Client: The target is a bacterial ChsH2 C-terminal OB-fold domain-containing protein, possibly just one domain of it: MSESAEAKGPLPVVDWLKGAGSDDPYLEGHKCGGCGAIYLGERSTCSSCGAREGIEATRLSSSGKLYSFCVVHRSFPGIEVPYISAIVDLDGGGTIKGNLINIEPDPEKIEFDMPVDVVFADALGRKDKDGNSYISYFFQPAA

The starting design is a 73-residue minibinder: QSKQERKKQKMKEAFEKFEQEVLELDPDNDRPFFEFPFFEFNFNEPIPDDFSFYFKYYFKFDGNRPEVEFEFN

Modelled complex:
């Protein structure tokens, strides 16, 4: 992540969001070649199988299935509520948490295991002290 | 302890209660329930004076649909 005076926006909200500001942003995982476990940060050792090598960067899928969710009813100042934070199992591996958009935040209307897509958009107007915007990832119901 | 340190400690204690309740439902949890449900949250930054946070998780279990909540005022 670049936070220097030379940083150019938009900035990624997390280090494992790659290609921020390009026309092909994506999420990066680190996959163990031994067991297939996926981590969102660089790892020298697989905590699942103990491998000490062969953990390599991989582009994560832009689709997945909803594992669980919460409805957030009160949040930071200026943030519109309610919203949904979902835990998603990505197709092909990796589990991440992020906001689920373009669906009513009613728990009776959100189905476990529903298919979702990963999309990238402005991080709700967030700026750093130098005025750089941010790009975040979001989930939405699959087309 | 400063005002900010007391706020952070109170929030941490509330979050630990939430974590314990989730672990009672799923002791072998390997999913990121314990990441705060706001992508920009950073404990290193000051908590706003009028900060309040409330969320409710929904779980799928046979015969039950338990809810576990977190609240901080």
């Amino acid at each position: 992540m670049s936070e220097s005076a030379e940083a150019k926006g938009p900035l990624p909200v997390v280090d494992w969001l790659k290609g921020a500001g390009s026309d092909d942003p994506y999420l990066e995982g680190h996959k163990c070649g031994g067991c297939g476990a996926i981590y969102l940060g660089e790892r020298s050792t697989c905590s699942s199988c103990g491998a000490r090598e062969g953990i390599e960067a991989t582009r994560l899928s832009s689709s997945g299935k909803l594992y669980s969710f919460c409805v957030v009813h009160r949040s930071f100042p200026g943030i519109e509520v309610p919203y949904i934070s979902a835990i998603v199992d990505l197709d092909g591996g990796g589990t991440i948490k992020g906001n689920l958009i373009n669906i009513e935040p009613d728990p009776e209307k959100i189905e476990f295991d529903m298919p979702v897509d990963v999309v990238f958009a402005d991080a709700l107007g967030r700026k750093d002290k130098d005025g750089n915007s941010y790009i975040s990832y979001f989930f939405q119901p699959a087309a | 302890q400063s005002k900010q340190e007391r706020k952070k400690q109170k929030m941490k204690e509330a979050f630990e209660k939430f974590e314990q309740e989730v672990l009672e439902l799923d002791p072998d949890n390997d999913r990121p329930f314990f990441e705060f449900p706001f992508f920009e949250f950073n404990f290193n930054e000051p908590i706003p004076d009028d900060f309040s946070f409330y969320f409710k998780y929904y779980f799928k279990f046979d015969g039950n649909r338990p809810e576990v909540e977190f609240e901080f005022n």

Where do they meet?

Consultant: The binder's first strand pairs with the target strand running from F69 to R74. Several binder phenylalanines gather around target F76, while the loop before the binder's second helix lies over target Y67, I87, T95 and K97. All structures and effects on binding here are computed, not measured. Each variant is compared with the template, the best design so far.

Client: What happens with N42Y and Y57F? Binder N42 has no stable contact, while Y57 touches target F69, C70 and I87 and hydrogen-bonds to K97.

Consultant: Predicted affinity is about unchanged, so the template stays. Y42 reaches target F76, which binder P48 leaves. F57 keeps its packing and adds target S68 but loses the hydrogen bond. These changes may offset each other.

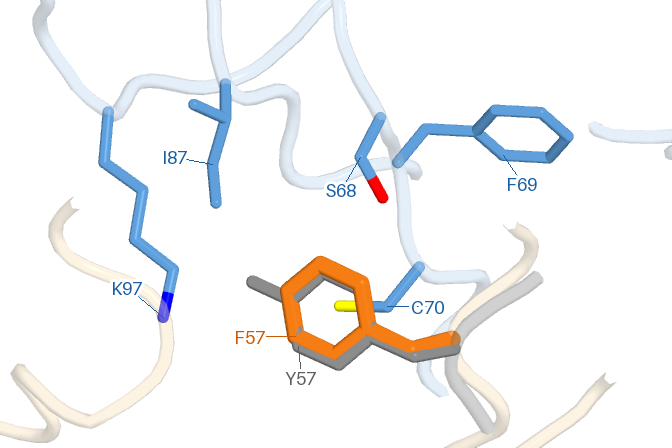
Y57F, with the old side chain gray, the new one orange, and target S68, F69, C70, I87 and K97 blue. Each close-up shows one of several predicted models, with close polar atoms joined by dashes; the text goes by what most predictions agree on, which may be fewer bonds.

Client: And R31Y with P37Y? Loop residue R31 forms a salt bridge with target D89, and helix residue P37 rests on target C70 and V72.

Consultant: There is a large predicted loss, with no reliable placement of the binder. Losing the charge pair or crowding the proline's site could be responsible.

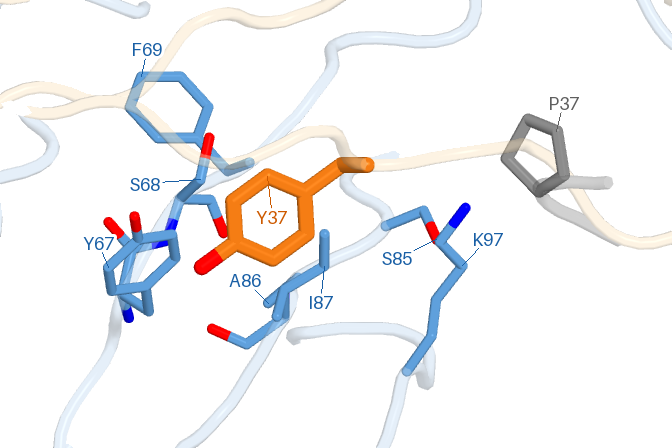
P37Y overlaid on the template's pose, near target S85, I87 and K97.

Client: What about Y54A and R65M? Y54 lies against target H73 and R74 and pairs with their backbone; R65, on the second strand, touches target F112.

Consultant: Predicted affinity decreases. Neither new residue holds a contact, and the binder shifts. Alanine can still form backbone hydrogen bonds, so the tyrosine ring may help position the strand, though R65M could also contribute.

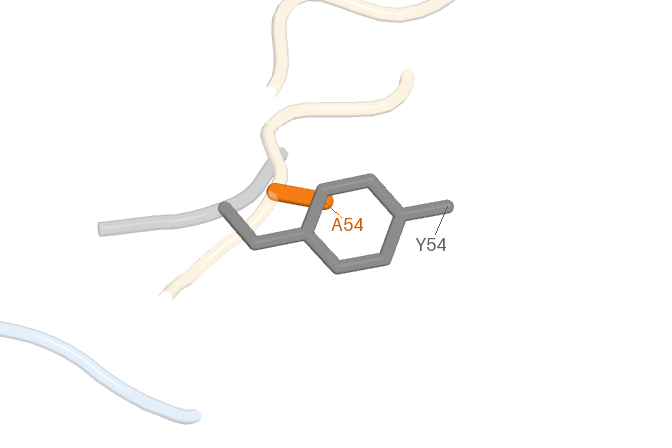
Y54A, with the old binder overlaid on the new pose.

Client: F33Q and F55D? Loop residue F33 contacts target Y67, S68 and I87, and strand residue F55 covers target C70 and V72.

Consultant: Predicted affinity decreases sharply, and the complex becomes uncertain. Both substitutions put polar groups on largely nonpolar surfaces, where shedding water is probably costly.

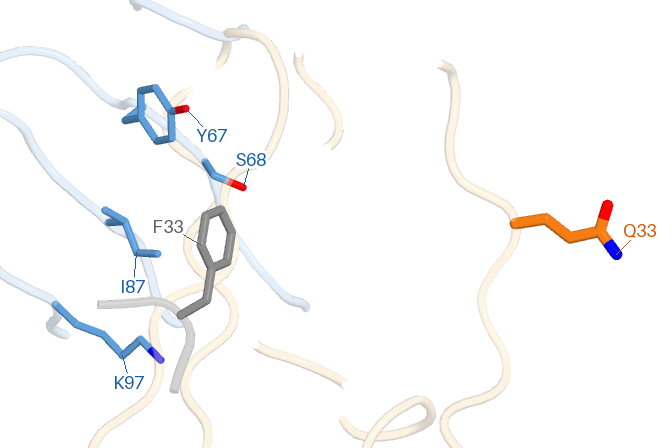
F33Q superimposed on the template's pose, beside target Y67, S68, I87 and K97.

Client: How do F41V and F53D fare? Both phenylalanines touch target F76, and F53, opening the first strand, also meets target V72, R74 and S75.

Consultant: They bring a large predicted loss and no dependable pose. Shrinking one ring's position to valine and charging the other probably dismantles the aromatic cluster.

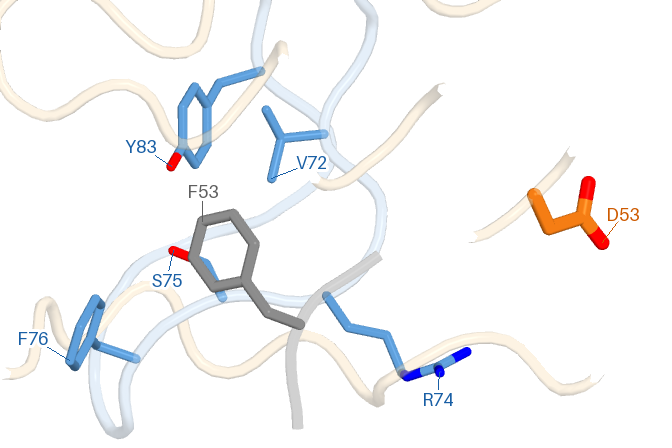
F53D laid onto the template's pose, among target V72, S75, F76 and Y83.

Client: Take F51W, F53H and Y54N. Binder F51 and F53 sit against target F76, and Y54 against target H73 and R74.

Consultant: The predicted loss is large. W51 still reaches target F76, but H53 keeps only target S75, N54 disengages, and the binder moves. The more polar pair may anchor this end of the strand poorly.

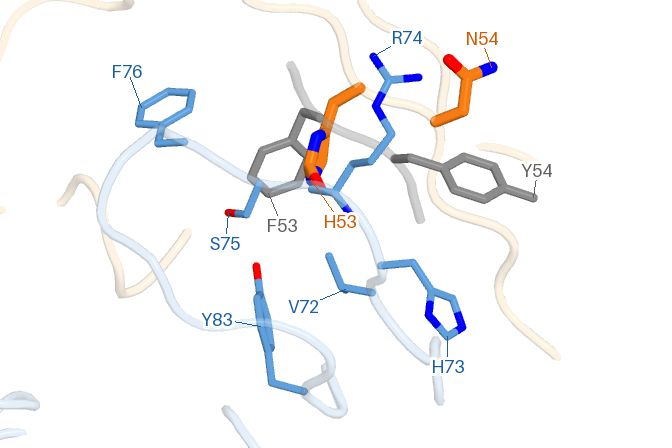
F53H and Y54N beside target V72 through F76 and Y83.

Client: What of Y54Q and E71Y? Both original residues contact target R74, with E71 forming a salt bridge from the second strand.

Consultant: Predicted affinity decreases. In a shifted pose, Q54 only grazes target R74 and Y71 has no lasting contact. That arginine seems to prefer a ring alongside it and a negative charge nearby.

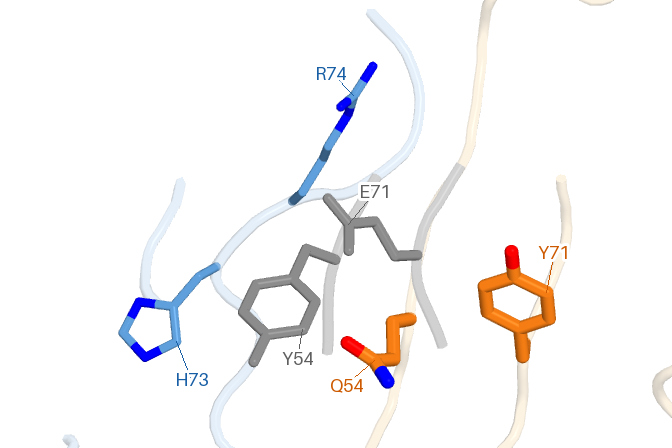
Y54Q and E71Y with target H73 and R74.

Client: And F33E, E40D and F53R? F33 lies on target Y67 and I87, helix residue E40 pairs with target R126, and F53 meets target V72 and F76.

Consultant: A large predicted loss follows, with no trustworthy arrangement of the chains. Charges replace two packing rings, and the shorter aspartate might also miss the arginine.

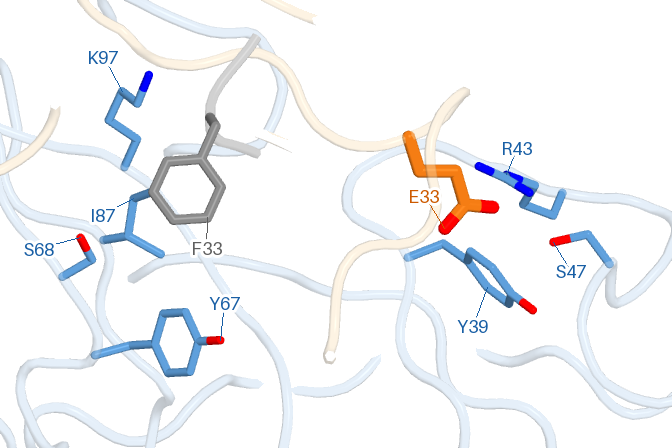
F33E overlaid on the template's pose, near target Y67, S68, I87 and K97.

Client: F34A, F53P and E71I? Loop residue F34 brushes target K97, F53 touches target V72 and F76, and E71 pairs with target R74.

Consultant: Predicted affinity decreases steeply, leaving the pose unresolved. Proline may distort the start of the pairing strand, and isoleucine cannot form a salt bridge.

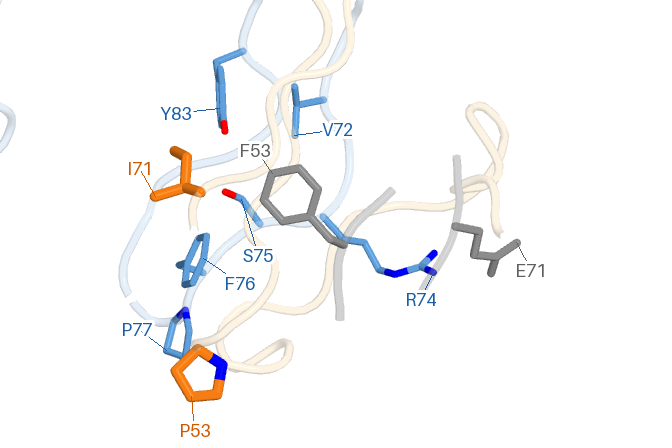
F53P and E71I laid onto the template's pose, near target V72, R74 and F76.

Client: What do R31W and Y57E do? R31 pairs with target D89, while Y57 covers target F69, C70 and I87.

Consultant: They give a large predicted loss, and new contacts cannot be assigned reliably. Plausibly, tryptophan forfeits the charge pair while glutamate suits the nonpolar patch poorly.

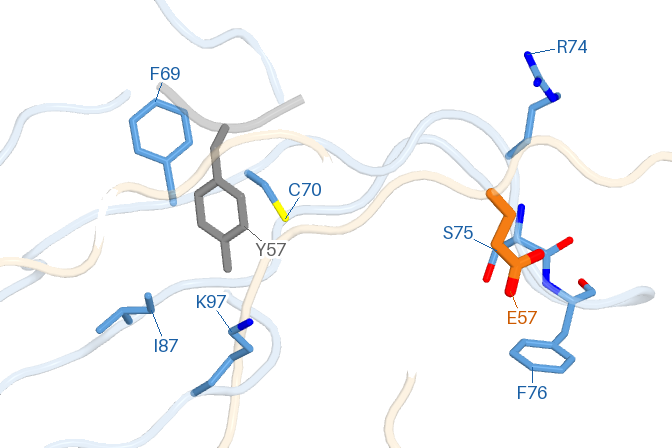
Y57E superimposed on the template's pose, with target F69, C70, I87 and K97.

Client: And E40K with Y57Q? E40 forms the salt bridge to target R126, and Y57 covers that same patch.

Consultant: Predicted affinity decreases greatly, without a credible pose. Lysine may repel the arginine, and glutamine lacks the ring that tyrosine and phenylalanine both supply at binder position 57.

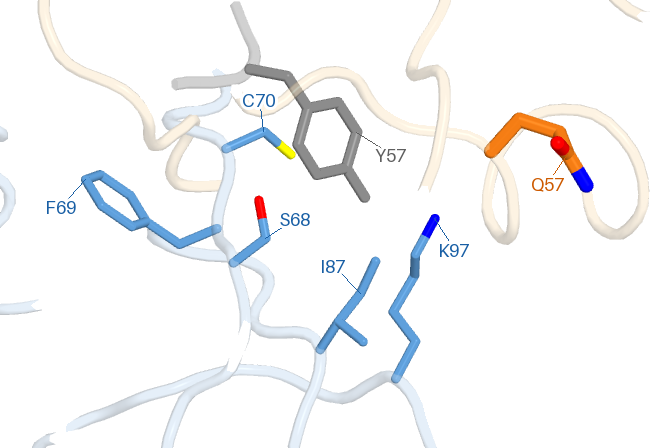
Y57Q overlaid on the template's pose, beside target F69, C70, I87 and K97.

Client: How about F41Y and Y58M? F41 touches target F76. Strand residue Y58 pairs with the backbone of target F69 and contacts V71 and P107.

Consultant: The result is a large predicted loss, with the binder's position in doubt. Flexible methionine may replace the flat ring poorly, or the added hydroxyl at binder position 41 may be hard to accommodate.

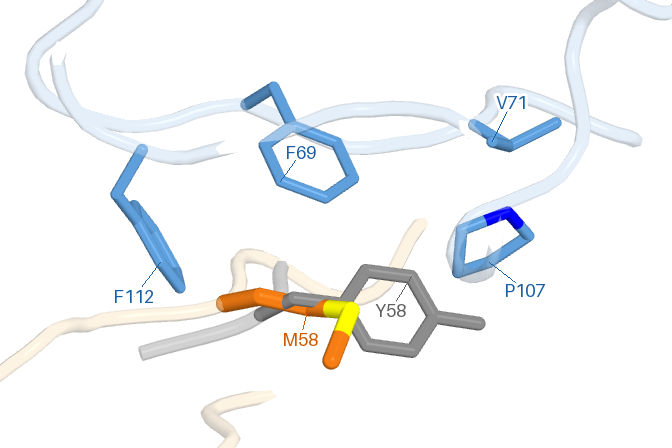
Y58M with target F69, V71, P107 and F112.

Client: F51Y and K56L? Loop residue F51 leans on target F76, and K56 pairs backbone to backbone with target V71.

Consultant: Predicted affinity decreases. Y51 adds a hydrogen bond to the backbone of target S75, but the binder shifts, and L56 loses its pairing and only skims target F69 and C70. The new bond apparently cannot make up for the disturbed strand.

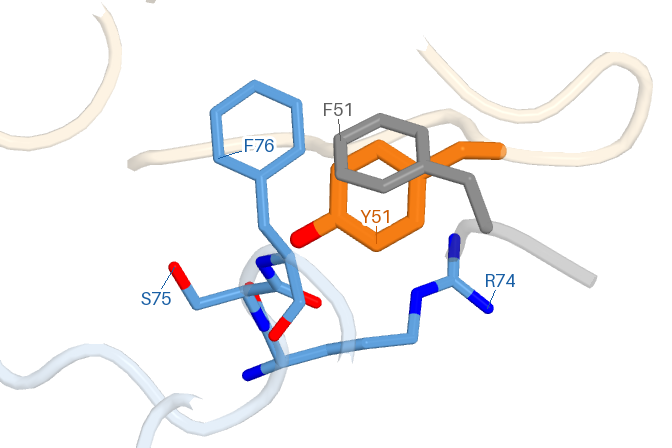
F51Y beside target R74, S75 and F76.

Client: What about E45I, F53I and P66I? F53 contacts target V72, R74, S75 and F76. Binder E45, in a loop, and P66, in the second strand, have no stable contacts.

Consultant: Predicted affinity increases, and this variant becomes the template. I53 keeps target S75 and F76, I45 grazes F76, and I66 stays unengaged. Binder Y57 gains a hydrogen bond to target S68. The contacts do not clearly explain the gain, though replacing proline might steady the second strand.

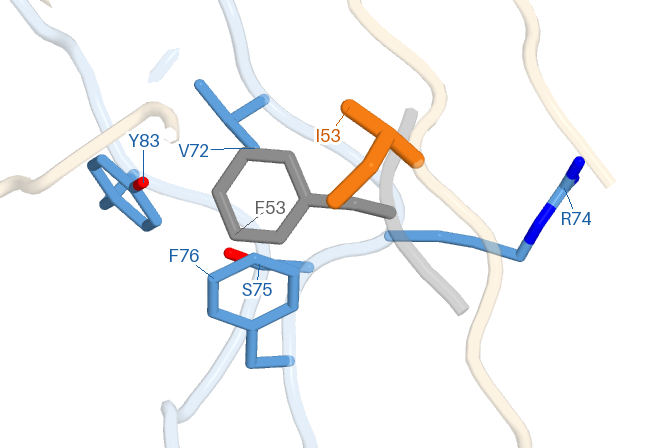
F53I among target V72, R74, S75, F76 and Y83.

Client: And F36D with I53F? Loop residue F36 has no consistent partner, while I53 touches target S75 and F76.

Consultant: This is a predicted gain, and both substitutions enter the template. D36 forms a salt bridge with target K97 and a hydrogen bond with S85. The restored F53 regains target V72, and binder P37 picks up target V13 and V14. Charge pairing and fuller packing may both help.

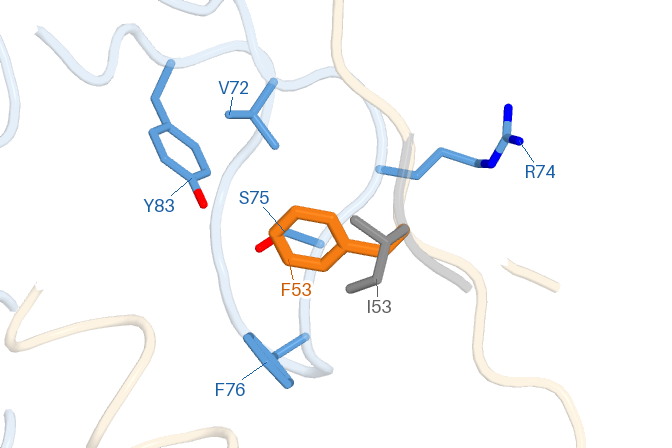
I53F with target V72, R74, S75, F76 and Y83.

Client: What follows from F53M and K60L? F53 now contacts target V72, S75 and F76, and strand residue K60 rests on target F112.

Consultant: Predicted affinity decreases sharply. L60 keeps its contact, but M53 loses target V72, and binder D36 loses its salt bridge. Methionine may fill the site less well, although the earlier gain with isoleucine cautions against blaming the missing ring alone.

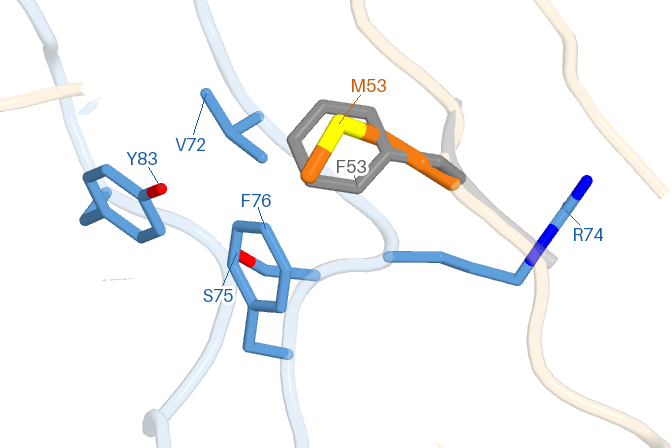
F53M near target V72, S75, F76 and Y83.

Client: D36E and F55V? D36 engages target S85 and K97, and F55 covers target C70 and V72.

Consultant: The predicted loss is large. The binder shifts and E36 holds no contact, while V55 retains both neighbors. Glutamate may be too long for this site, or valine too small to seat the strand.

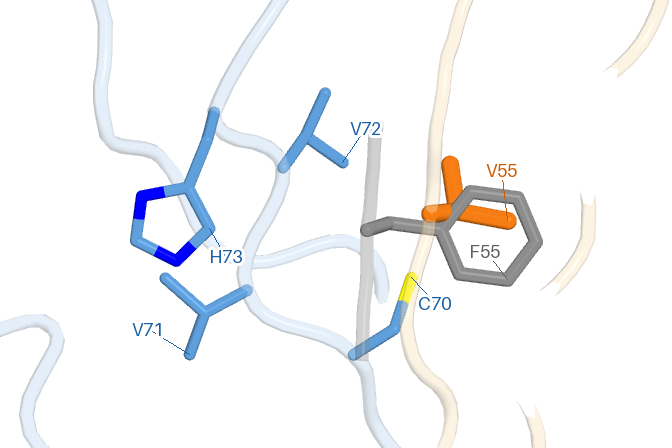
F55V beside target C70, V71, V72 and H73.

Client: Consider P37M, Y57L and K60F. P37 touches target V13, V14 and Y137, Y57 meets target S68, F69 and C70, and K60 contacts target F112.

Consultant: Predicted affinity decreases greatly, and no convincing pose emerges. All three replacements are hydrophobic, which suggests that shape or hydrogen bonding matters as well as nonpolar surface.

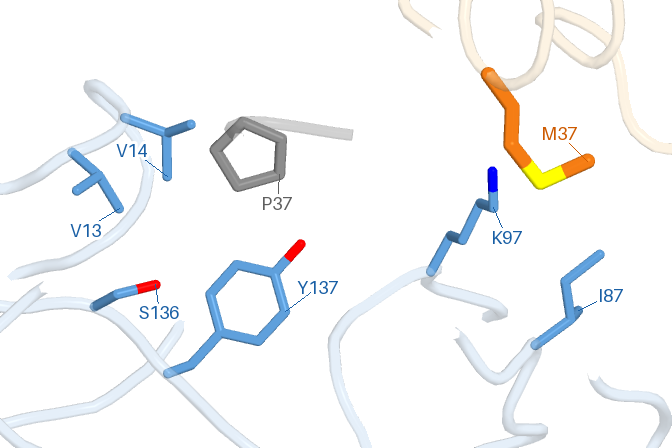
P37M laid onto the template's pose, near target V13, V14 and Y137.

Client: And N42Y with I45Q? In this template, helix residue N42 touches target F76, while I45 has no steady partner.

Consultant: Predicted affinity increases, and both substitutions are kept. Y42 spans target F76 and I79, while Q45 remains free. The ring may extend the aromatic cluster, and glutamine may suit an exposed loop. N42Y brought no gain alongside Y57F earlier, so context seems to matter.

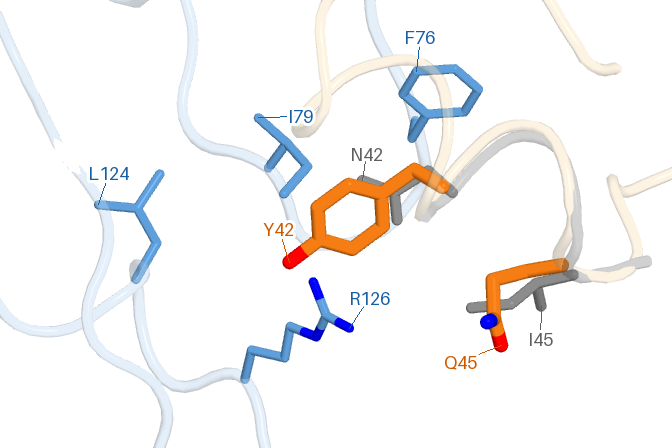
N42Y and I45Q with target F76, I79, L124 and R126.

Client: Which design is best overall?

Consultant: That variant, which carries F36D, N42Y, E45Q and P66I relative to the start. It has a large predicted gain overall and a confidently modelled interface: QSKQERKKQKMKEAFEKFEQEVLELDPDNDRPFFEDPFFEFYFNQPIPDDFSFYFKYYFKFDGNRIEVEFEFN

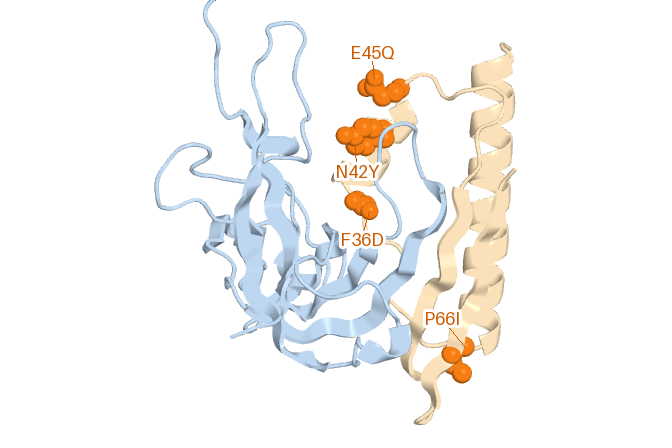
The final complex, with the target pale blue, the binder pale orange, and side chains that differ from the start as orange spheres.

Client: So what does this target want from a binder?

Consultant: The predictions favor a strand paired with target F69 through R74, carrying aromatic side chains at binder positions 54, 55, 57 and 58. Around target F76 they favor a hydrophobic cluster, here binder F39, Y42, F43, F51 and F53, with isoleucine apparently tolerated at 53. They also favor matched charges: binder R31 with target D89, binder D36 with target K97, and binder E71 with target R74.

Because substitutions come in groups, each position's role is an inference. Still, the predictions argue against replacing packing rings with polar or charged residues, putting proline in the strands, or assuming that any residue of similar charge or hydrophobicity will fit.